Substitutions in a minibinder against a Drosophila neurotrophic factor

The target was the mesencephalic astrocyte-derived neurotrophic factor homolog from Drosophila sechellia.

Target sequence: LKEEDCEVCVKTVRRFADSLDDSTKKDYKQIETVFKKFCKTQKNKEHRFCYYLGGLEESATGILNELSKPLSWSMPAEKICEKLKKKDAQICDLRYEKQIDLNSVDLKKLKVRDLKKILNDWDESCDGCLEKGDFIKRIEELKPKYSRSEL

Starting binder, the first baseline: NRIRRRIMRILQRIMDMLTAIAQSLARQMARENPGSRRYRRLERTMDMVYEILEMLQDMYDRLEEMQ

Here is the predicted structure of the unmutated complex.
């Protein structure tokens, strides 16, 4: 599983794992205690991730062992998130919102996948698009509608 | 009981060794091309080590719950 397939989980788990000291990392019960504390300071998508894992008091599920035990075995974040996805598909449905500054980015340097994502984030289609240039042209046409003015 | 605690200590030592082996496998994988045959072989081996760790952890936890 690549980071892009489960970006909130992979980034959050990696950051949390990097914050653990060696003594805490050896005991999955201590990892769970520290994770609950970690979750109290998380906001936005990471807070939602914590909710799904059972790291918040209001969480409805108790799959925290599915994070803590693999962490105690130093399992990489990508592998952990792959296993978590099988337990709760909502975990990998969490996505960061990408707000690309279209005035500062060269669309020619983006991959077709990134260009499609821009259109999808705008809820726009690209009918008849076959080549990268077609997607770029469509995005350029839509820029005035979706470009944010600086305030 | 004394036998239970001895088994738990042995399980913990085995889990520590397997964790070190998994970390070594991960380091070896980092030096390989992700598409290579060696990378896939290392990954399968690492996955097996994690499966064993799951079983040992379950055994440890069950013994711990017994008083």
């Amino acid at each position: 599983l690549k980071e892009e397939d489960c970006e909130v989980c992979v980034k959050t788990v990696r950051r949390f794992a990097d914050s653990l000291d060696d003594s805490t990392k050896k005991d999955y019960k201590q990892i769970e205690t520290v994770f609950k504390k970690f979750c109290k300071t998380q906001k936005n998508k990471e807070h939602r991730f914590c909710y799904y894992l059972g790291g918040l008091e209001e969480s409805a599920t108790g799959i925290l062992n599915e994070l803590s035990k693999p962490l105690s075995w130093s399992m990489p974040a990508e592998k952990i998130c792959e296993k978590l996805k099988k337990k709760d598909a909502q975990i990998c449905d969490l996505r960061y919102e990408k707000q690309i500054d279209l005035n500062s980015v060269d669309l020619k340097k983006l991959k077709v996948r990134d260009l499609k994502k821009i259109l999808n984030d705008w809820d726009e289609s690209c009918d008849g698009c076959l080549e990268k240039g077609d997607f770029i042209k469509r995005i350029e046409e839509l820029k005035p509608k979706y470009s944010r003015s600086e305030l | 009981n004394r036998i239970r605690r001895r088994i738990m200590r042995i399980l913990q030592r085995i889990m520590d060794m397997l964790t070190a082996i998994a970390q070594s496998l991960a380091r070896q994988m980092a030096r390989e091309n992700p598409g290579s045959r060696r990378y896939r072989r290392l990954e399968r081996t690492m996955d097996m080590v994690y499966e064993i760790l799951e079983m040992l952890q379950d055994m440890y936890d069950r013994l711990e719950e017994m008083q």

Every structure and effect reported here came from computer prediction, not measurement.

1. Carrying tyrosine 50 to leucine and glutamate 64 to aspartate, the binder was predicted to bind far worse than the baseline. On its second helix, Tyr50 had rested against target Trp73 and Met75, while Glu64 paired with target Lys29. The mutant could not be placed reliably, perhaps because the shorter side chains had less reach.

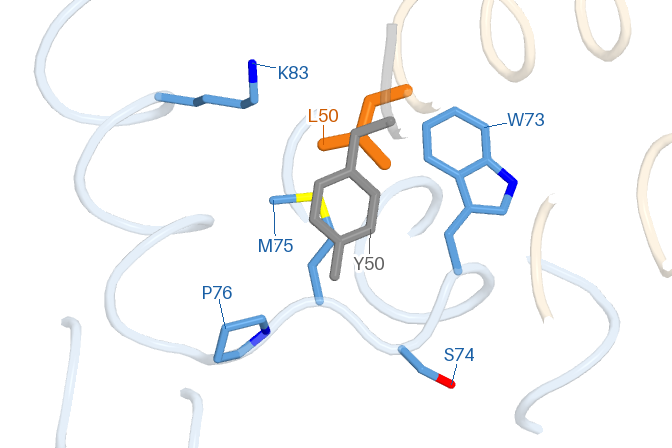
Tyrosine 50 to leucine near target Trp73 and Met75, with the old side chain gray, the new one orange and target residues blue. Each close-up shows one of several predicted models, with close polar atoms joined by dashes; the discussion ignores those that don't recur across predictions.

2. The model said leucine 53 to valine with glutamine 57 to valine greatly weakened the interface. Both original residues had touched target Trp73, and binder Gln57 also met target Tyr28 and Lys69. No dependable complex emerged. Valine is short and a poor helix former, and either property may have mattered.

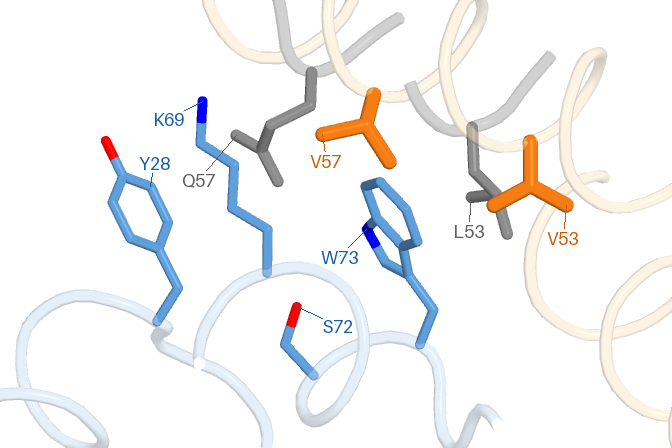
Glutamine 57 and leucine 53, each to valine, near target Tyr28, Lys69 and Trp73.

3. Checked in silico, leucine 53 to methionine with glutamine 57 to glutamate looked like a large downgrade. These substitutions roughly preserved size but brought flexibility and a negative charge beside target Trp73. The binding geometry became uncertain, suggesting that matching size was not enough.

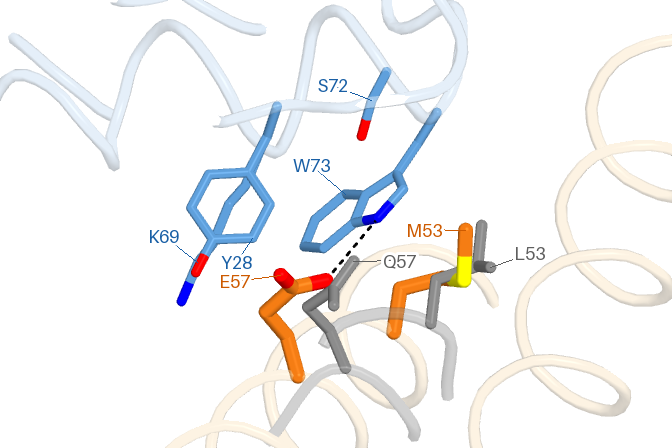
Glutamine 57 to glutamate and leucine 53 to methionine, near target Tyr28, Lys69 and Trp73.

4. With tyrosine 50 to isoleucine, leucine 53 to methionine, glutamine 57 to leucine and glutamate 64 to tryptophan, predicted binding was severely impaired. Much of the surface facing target Trp73 changed, and the acidic partner of target Lys29 was removed. The mutant had no reliable placement, and no single substitution could be blamed.

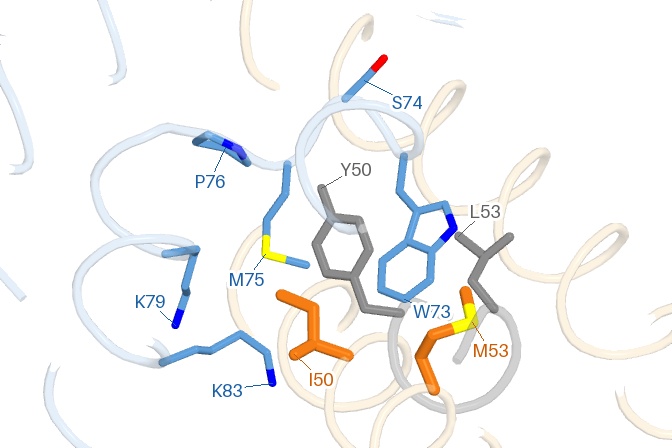
Tyrosine 50 to isoleucine and leucine 53 to methionine, near target Trp73 and Met75.

5. According to the model, tyrosine 50 to phenylalanine with aspartate 61 to phenylalanine sharply weakened the interface. Binder Asp61 had formed a hydrogen bond to target Tyr28 and a salt bridge to target Lys69. Phenylalanine can supply neither, which may explain why no convincing complex formed.

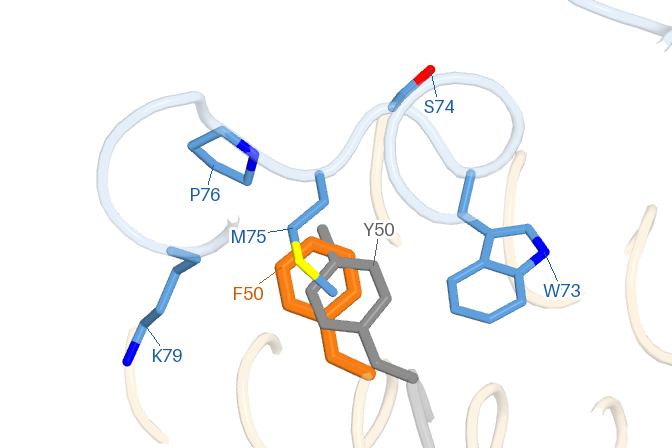
Tyrosine 50 to phenylalanine, near target Trp73, Met75 and Pro76.

6. In silico, glutamate 43 to tyrosine with aspartate 61 to tyrosine was a major downgrade. Binder Tyr43 hydrogen-bonded to target Lys79 and Glu82, while Tyr61 hydrogen-bonded to target Asp27 and lay against Tyr28 and Lys29. These contacts apparently did not make up for the lost salt bridges to target Lys79 and Lys69.

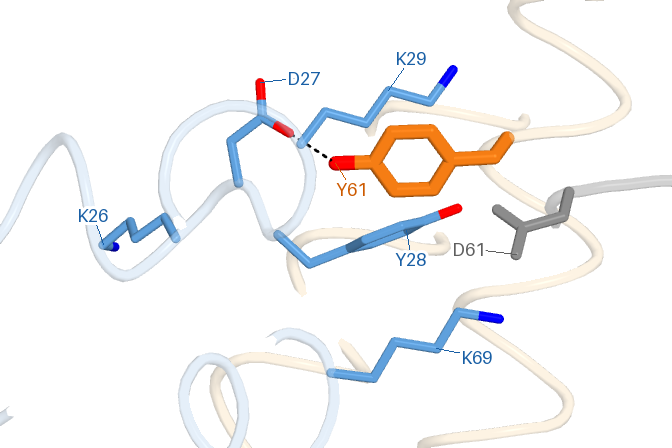
Aspartate 61 to tyrosine, near target Asp27, Tyr28, Lys29 and Lys69.

7. Bearing tyrosine 50 to leucine and glutamate 54 to leucine, the binder was expected to bind worse than the baseline. Both leucines still met target Trp73, and Leu50 also reached target Met75, Lys79 and Lys83. However, the salt bridge from binder Glu54 to Lys83 disappeared, a plausible cost.

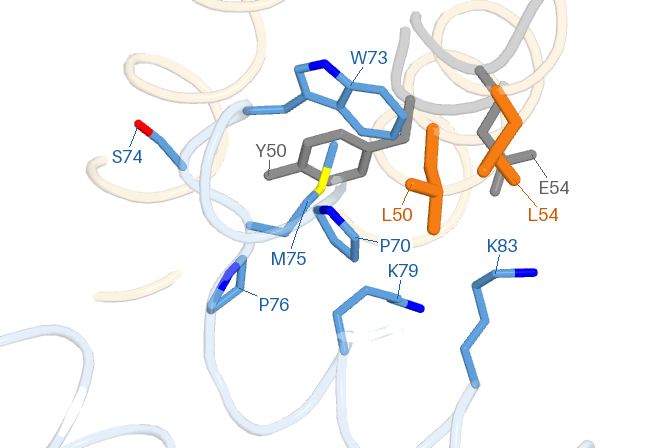
Tyrosine 50 and glutamate 54, each to leucine, near target Trp73, Met75 and Lys83.

8. The model indicated that glutamine 23 to serine, tyrosine 50 to methionine, glutamate 54 to tyrosine and aspartate 61 to valine greatly weakened the interface. Binder Met50 and Tyr54 both reached target Pro70, but Ser23 only grazed target Ser74, and Val61 scarcely met target Tyr28 and Lys69. Losing those polar attachments probably outweighed the new packing.

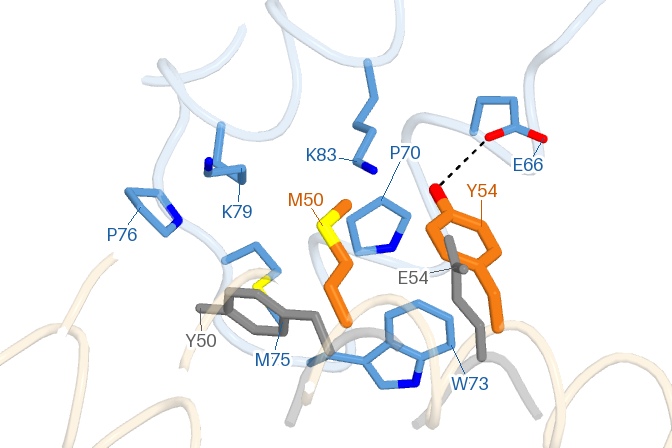
Tyrosine 50 to methionine and glutamate 54 to tyrosine, near target Glu66, Pro70 and Trp73.

9. Computationally, threonine 19 to tyrosine, glutamine 23 to leucine, leucine 53 to phenylalanine and glutamate 54 to methionine amounted to a steep downgrade. The complex was too uncertain to interpret. Larger rings may have crowded target Trp73, while target Ser74 and Lys83 lost their polar partners.

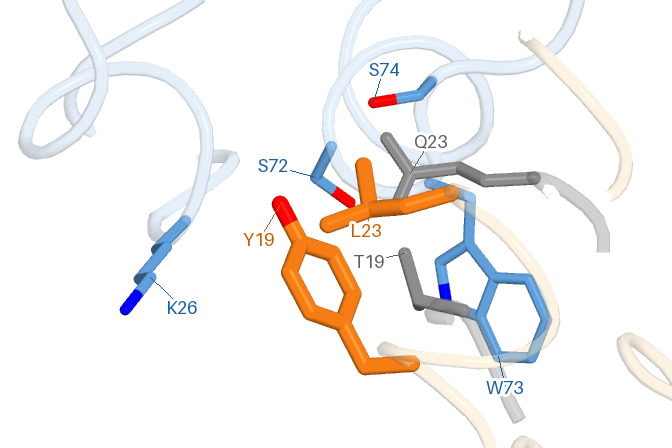
Threonine 19 to tyrosine and glutamine 23 to leucine, near target Trp73 and Ser74.

10. Carrying methionine 46 to tryptophan and glutamate 54 to aspartate, the mutant fell far below the baseline in predicted binding. Binder Met46 had only brushed target Lys79, whereas Trp46 pressed against Met75, Pro76 and Lys79. The binder shifted, possibly to accommodate the ring, and its Asp54 replaced Asp61 as the salt-bridge partner of target Lys69.

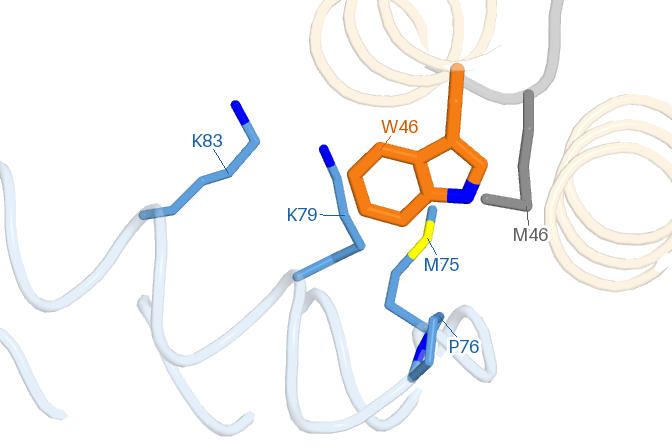
Methionine 46 to tryptophan, near target Met75, Pro76 and Lys79.

11. The model said glutamine 23 to glutamate with methionine 46 to glutamine strengthened the interface, and this mutant became the baseline. On the binder's first helix, Glu23 kept the hydrogen bond to target Ser74. Binder Gln46 only skimmed target Lys79, which binder Tyr50 now contacted. Extra negative charge may have suited this lysine-rich site, though the contacts explained little.

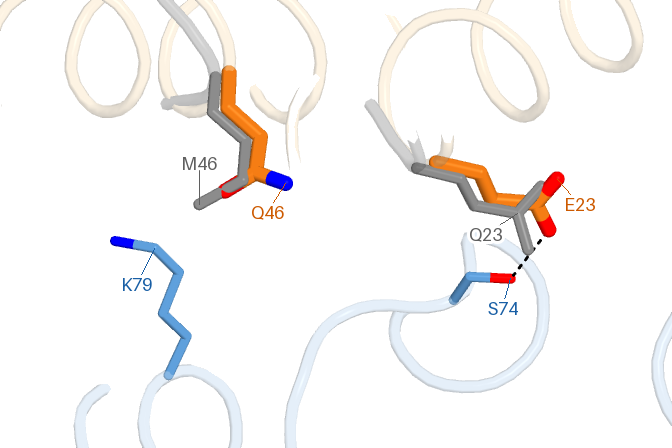
Glutamine 23 to glutamate and methionine 46 to glutamine, with target Ser74 and Lys79.

12. Checked in silico, tyrosine 50 to valine with leucine 53 to phenylalanine looked like a severe downgrade. A ring was removed from beside target Trp73, Met75 and Lys79, and another added a helical turn away. The binder could not be positioned with confidence, suggesting that bulk was not interchangeable between these positions.

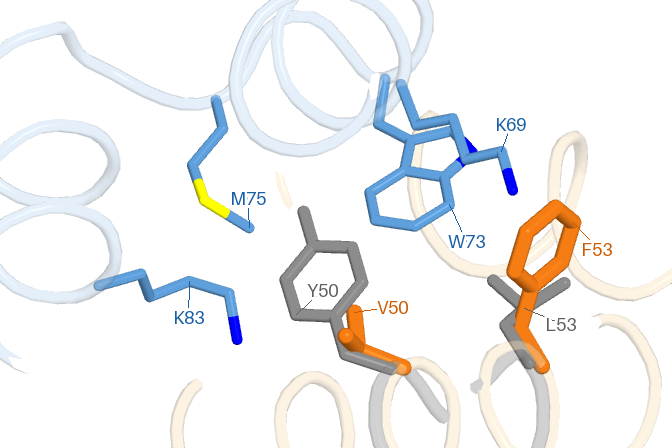
Tyrosine 50 to valine and leucine 53 to phenylalanine near target Trp73 and Met75, with the old binder overlaid on the new pose.

13. With aspartate 47 to asparagine and tyrosine 50 to phenylalanine, predicted binding was essentially unchanged, and the baseline stood. Binder Phe50 lay along target Trp73 through Pro76, and binder Glu23 paired with target Lys25. These gains may have offset the loss of salt bridges from binder positions 43 and 47 to target Lys79.

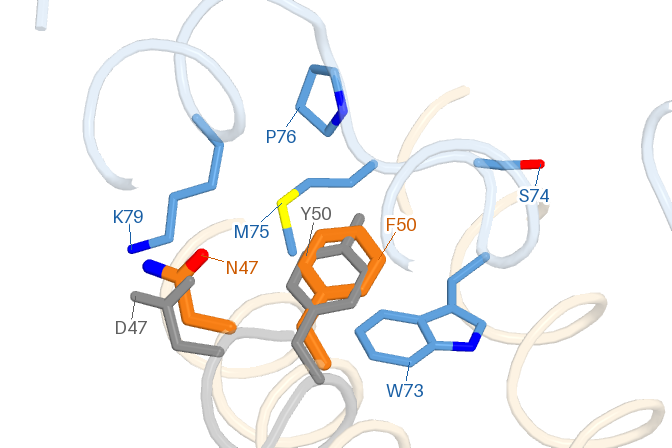
Tyrosine 50 to phenylalanine and aspartate 47 to asparagine, near target Trp73, Pro76 and Lys79.

14. In the model, arginine 4 to proline with leucine 63 to threonine slightly strengthened the interface, and both joined the baseline. Neither position touched the target consistently before or after, so contacts did not explain the small gain.

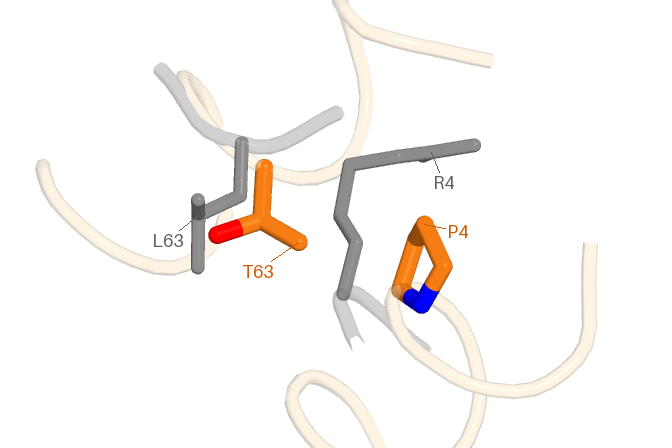
Arginine 4 to proline and leucine 63 to threonine, with no target residue close enough to draw.

15. In silico, methionine 48 to glutamine with tyrosine 50 to phenylalanine looked like a wash, and the mutant was set aside. Binder position 48 made no lasting contact, while Phe50 retained target Trp73 and Met75 and exchanged Lys79 for Ser74 and Pro76. The tyrosine hydroxyl therefore seemed dispensable.

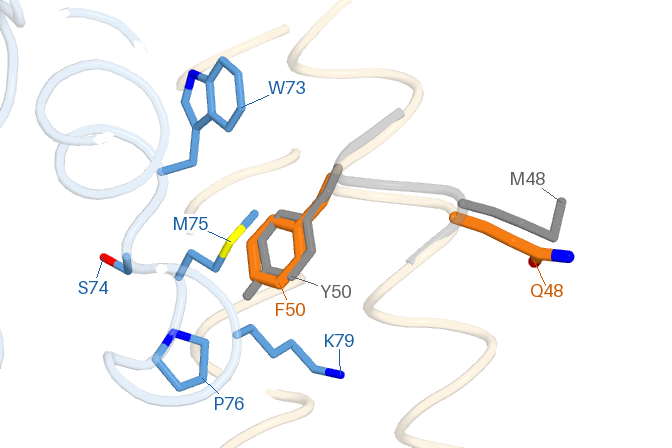
Tyrosine 50 to phenylalanine and methionine 48 to glutamine, with target Trp73 through Pro76.

16. Carrying threonine 19 to isoleucine, glutamate 43 to serine, tyrosine 50 to phenylalanine and glutamine 67 to leucine, the binder improved in predicted binding and became the baseline. Its Ile19 offered target Trp73 a more hydrophobic partner, Ser43 replaced a salt bridge with hydrogen bonds to target Lys79, and Phe50 spanned target Trp73 through Pro76. Binder Leu67 made no persistent contact. Binder Gln46 newly engaged target Pro76 and Lys79, and Gln57 hydrogen-bonded to target Trp73. A closer overall fit was plausible, but no substitution could be credited alone.

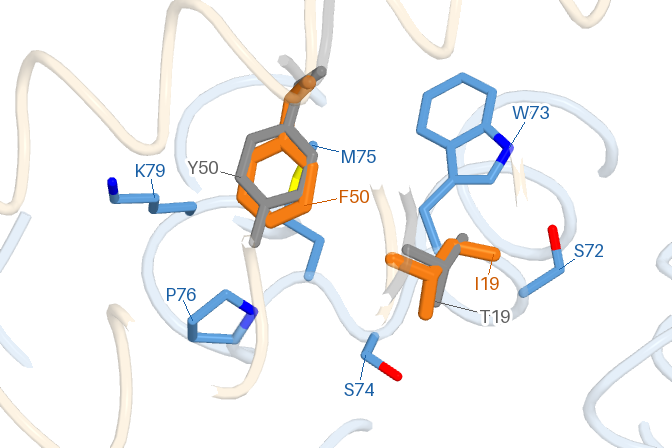
Tyrosine 50 to phenylalanine and threonine 19 to isoleucine, near target Trp73 through Pro76.

17. The model said glutamine 46 to methionine with phenylalanine 50 to methionine left the interface about as strong, so the baseline stayed. Binder Met46 traded a hydrogen bond for packing against target Met75 and Lys79, while Met50 met target Trp73, Met75 and Lys83. A flexible hydrophobic chain could apparently stand in for the ring here.

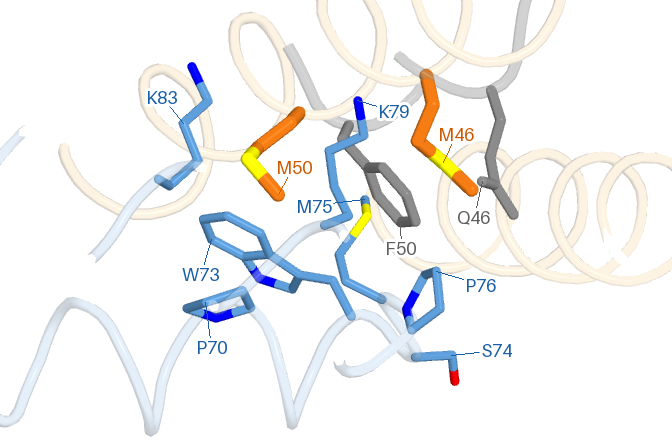
Phenylalanine 50 and glutamine 46, each to methionine, near target Trp73, Met75 and Lys79.

18. Checked computationally, tyrosine 39 to tryptophan, serine 43 to aspartate, aspartate 47 to asparagine and leucine 53 to asparagine looked like a downgrade. Binder Trp39 had no stable target contact, and Asp43 and Asn47 still held target Lys79. The cost may have come from placing polar Asn53 against target Trp73, or from binder Gln46 losing target Pro76.

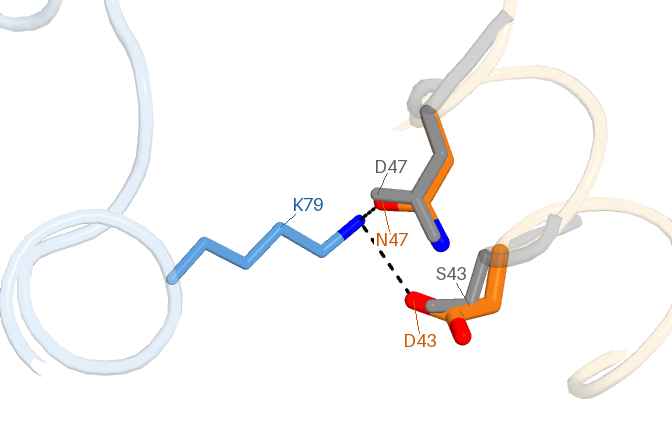
Serine 43 to aspartate and aspartate 47 to asparagine, near target Lys79.

The best design was mutant 16, which also carried the substitutions of mutants 11 and 14 and was predicted to bind far better than the start, with a confidently modelled interface.

Final sequence: NRIPRRIMRILQRIMDMLIAIAESLARQMARENPGSRRYRRLSRTQDMVFEILEMLQDMYDRTEEML

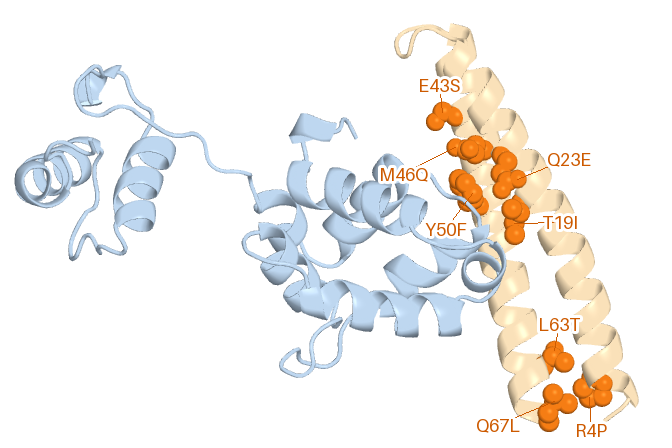
The final complex, with the target pale blue, the binder pale orange and side chains that differ from the start as orange spheres.

The predictions favored hydrophobic cover around target Trp73, supplied by binder Ile19, Phe50 and Leu53 and flanked by Glu54 and Gln57. Position 50 also accepted tyrosine or, in one setting, methionine. Around this core they favored polar partners: binder Glu23 for target Ser74, binder Ser43, Gln46 and Asp47 for target Lys79, binder Asp61 for target Tyr28 and Lys69, and binder Glu64 for target Lys29.

They disfavored mutants with leucine, isoleucine or valine at binder position 50, tryptophan at 46, or any tested replacement at 53, 54, 57, 61 or 64. Because substitutions always came in groups, these cautions applied most firmly to the combinations tested.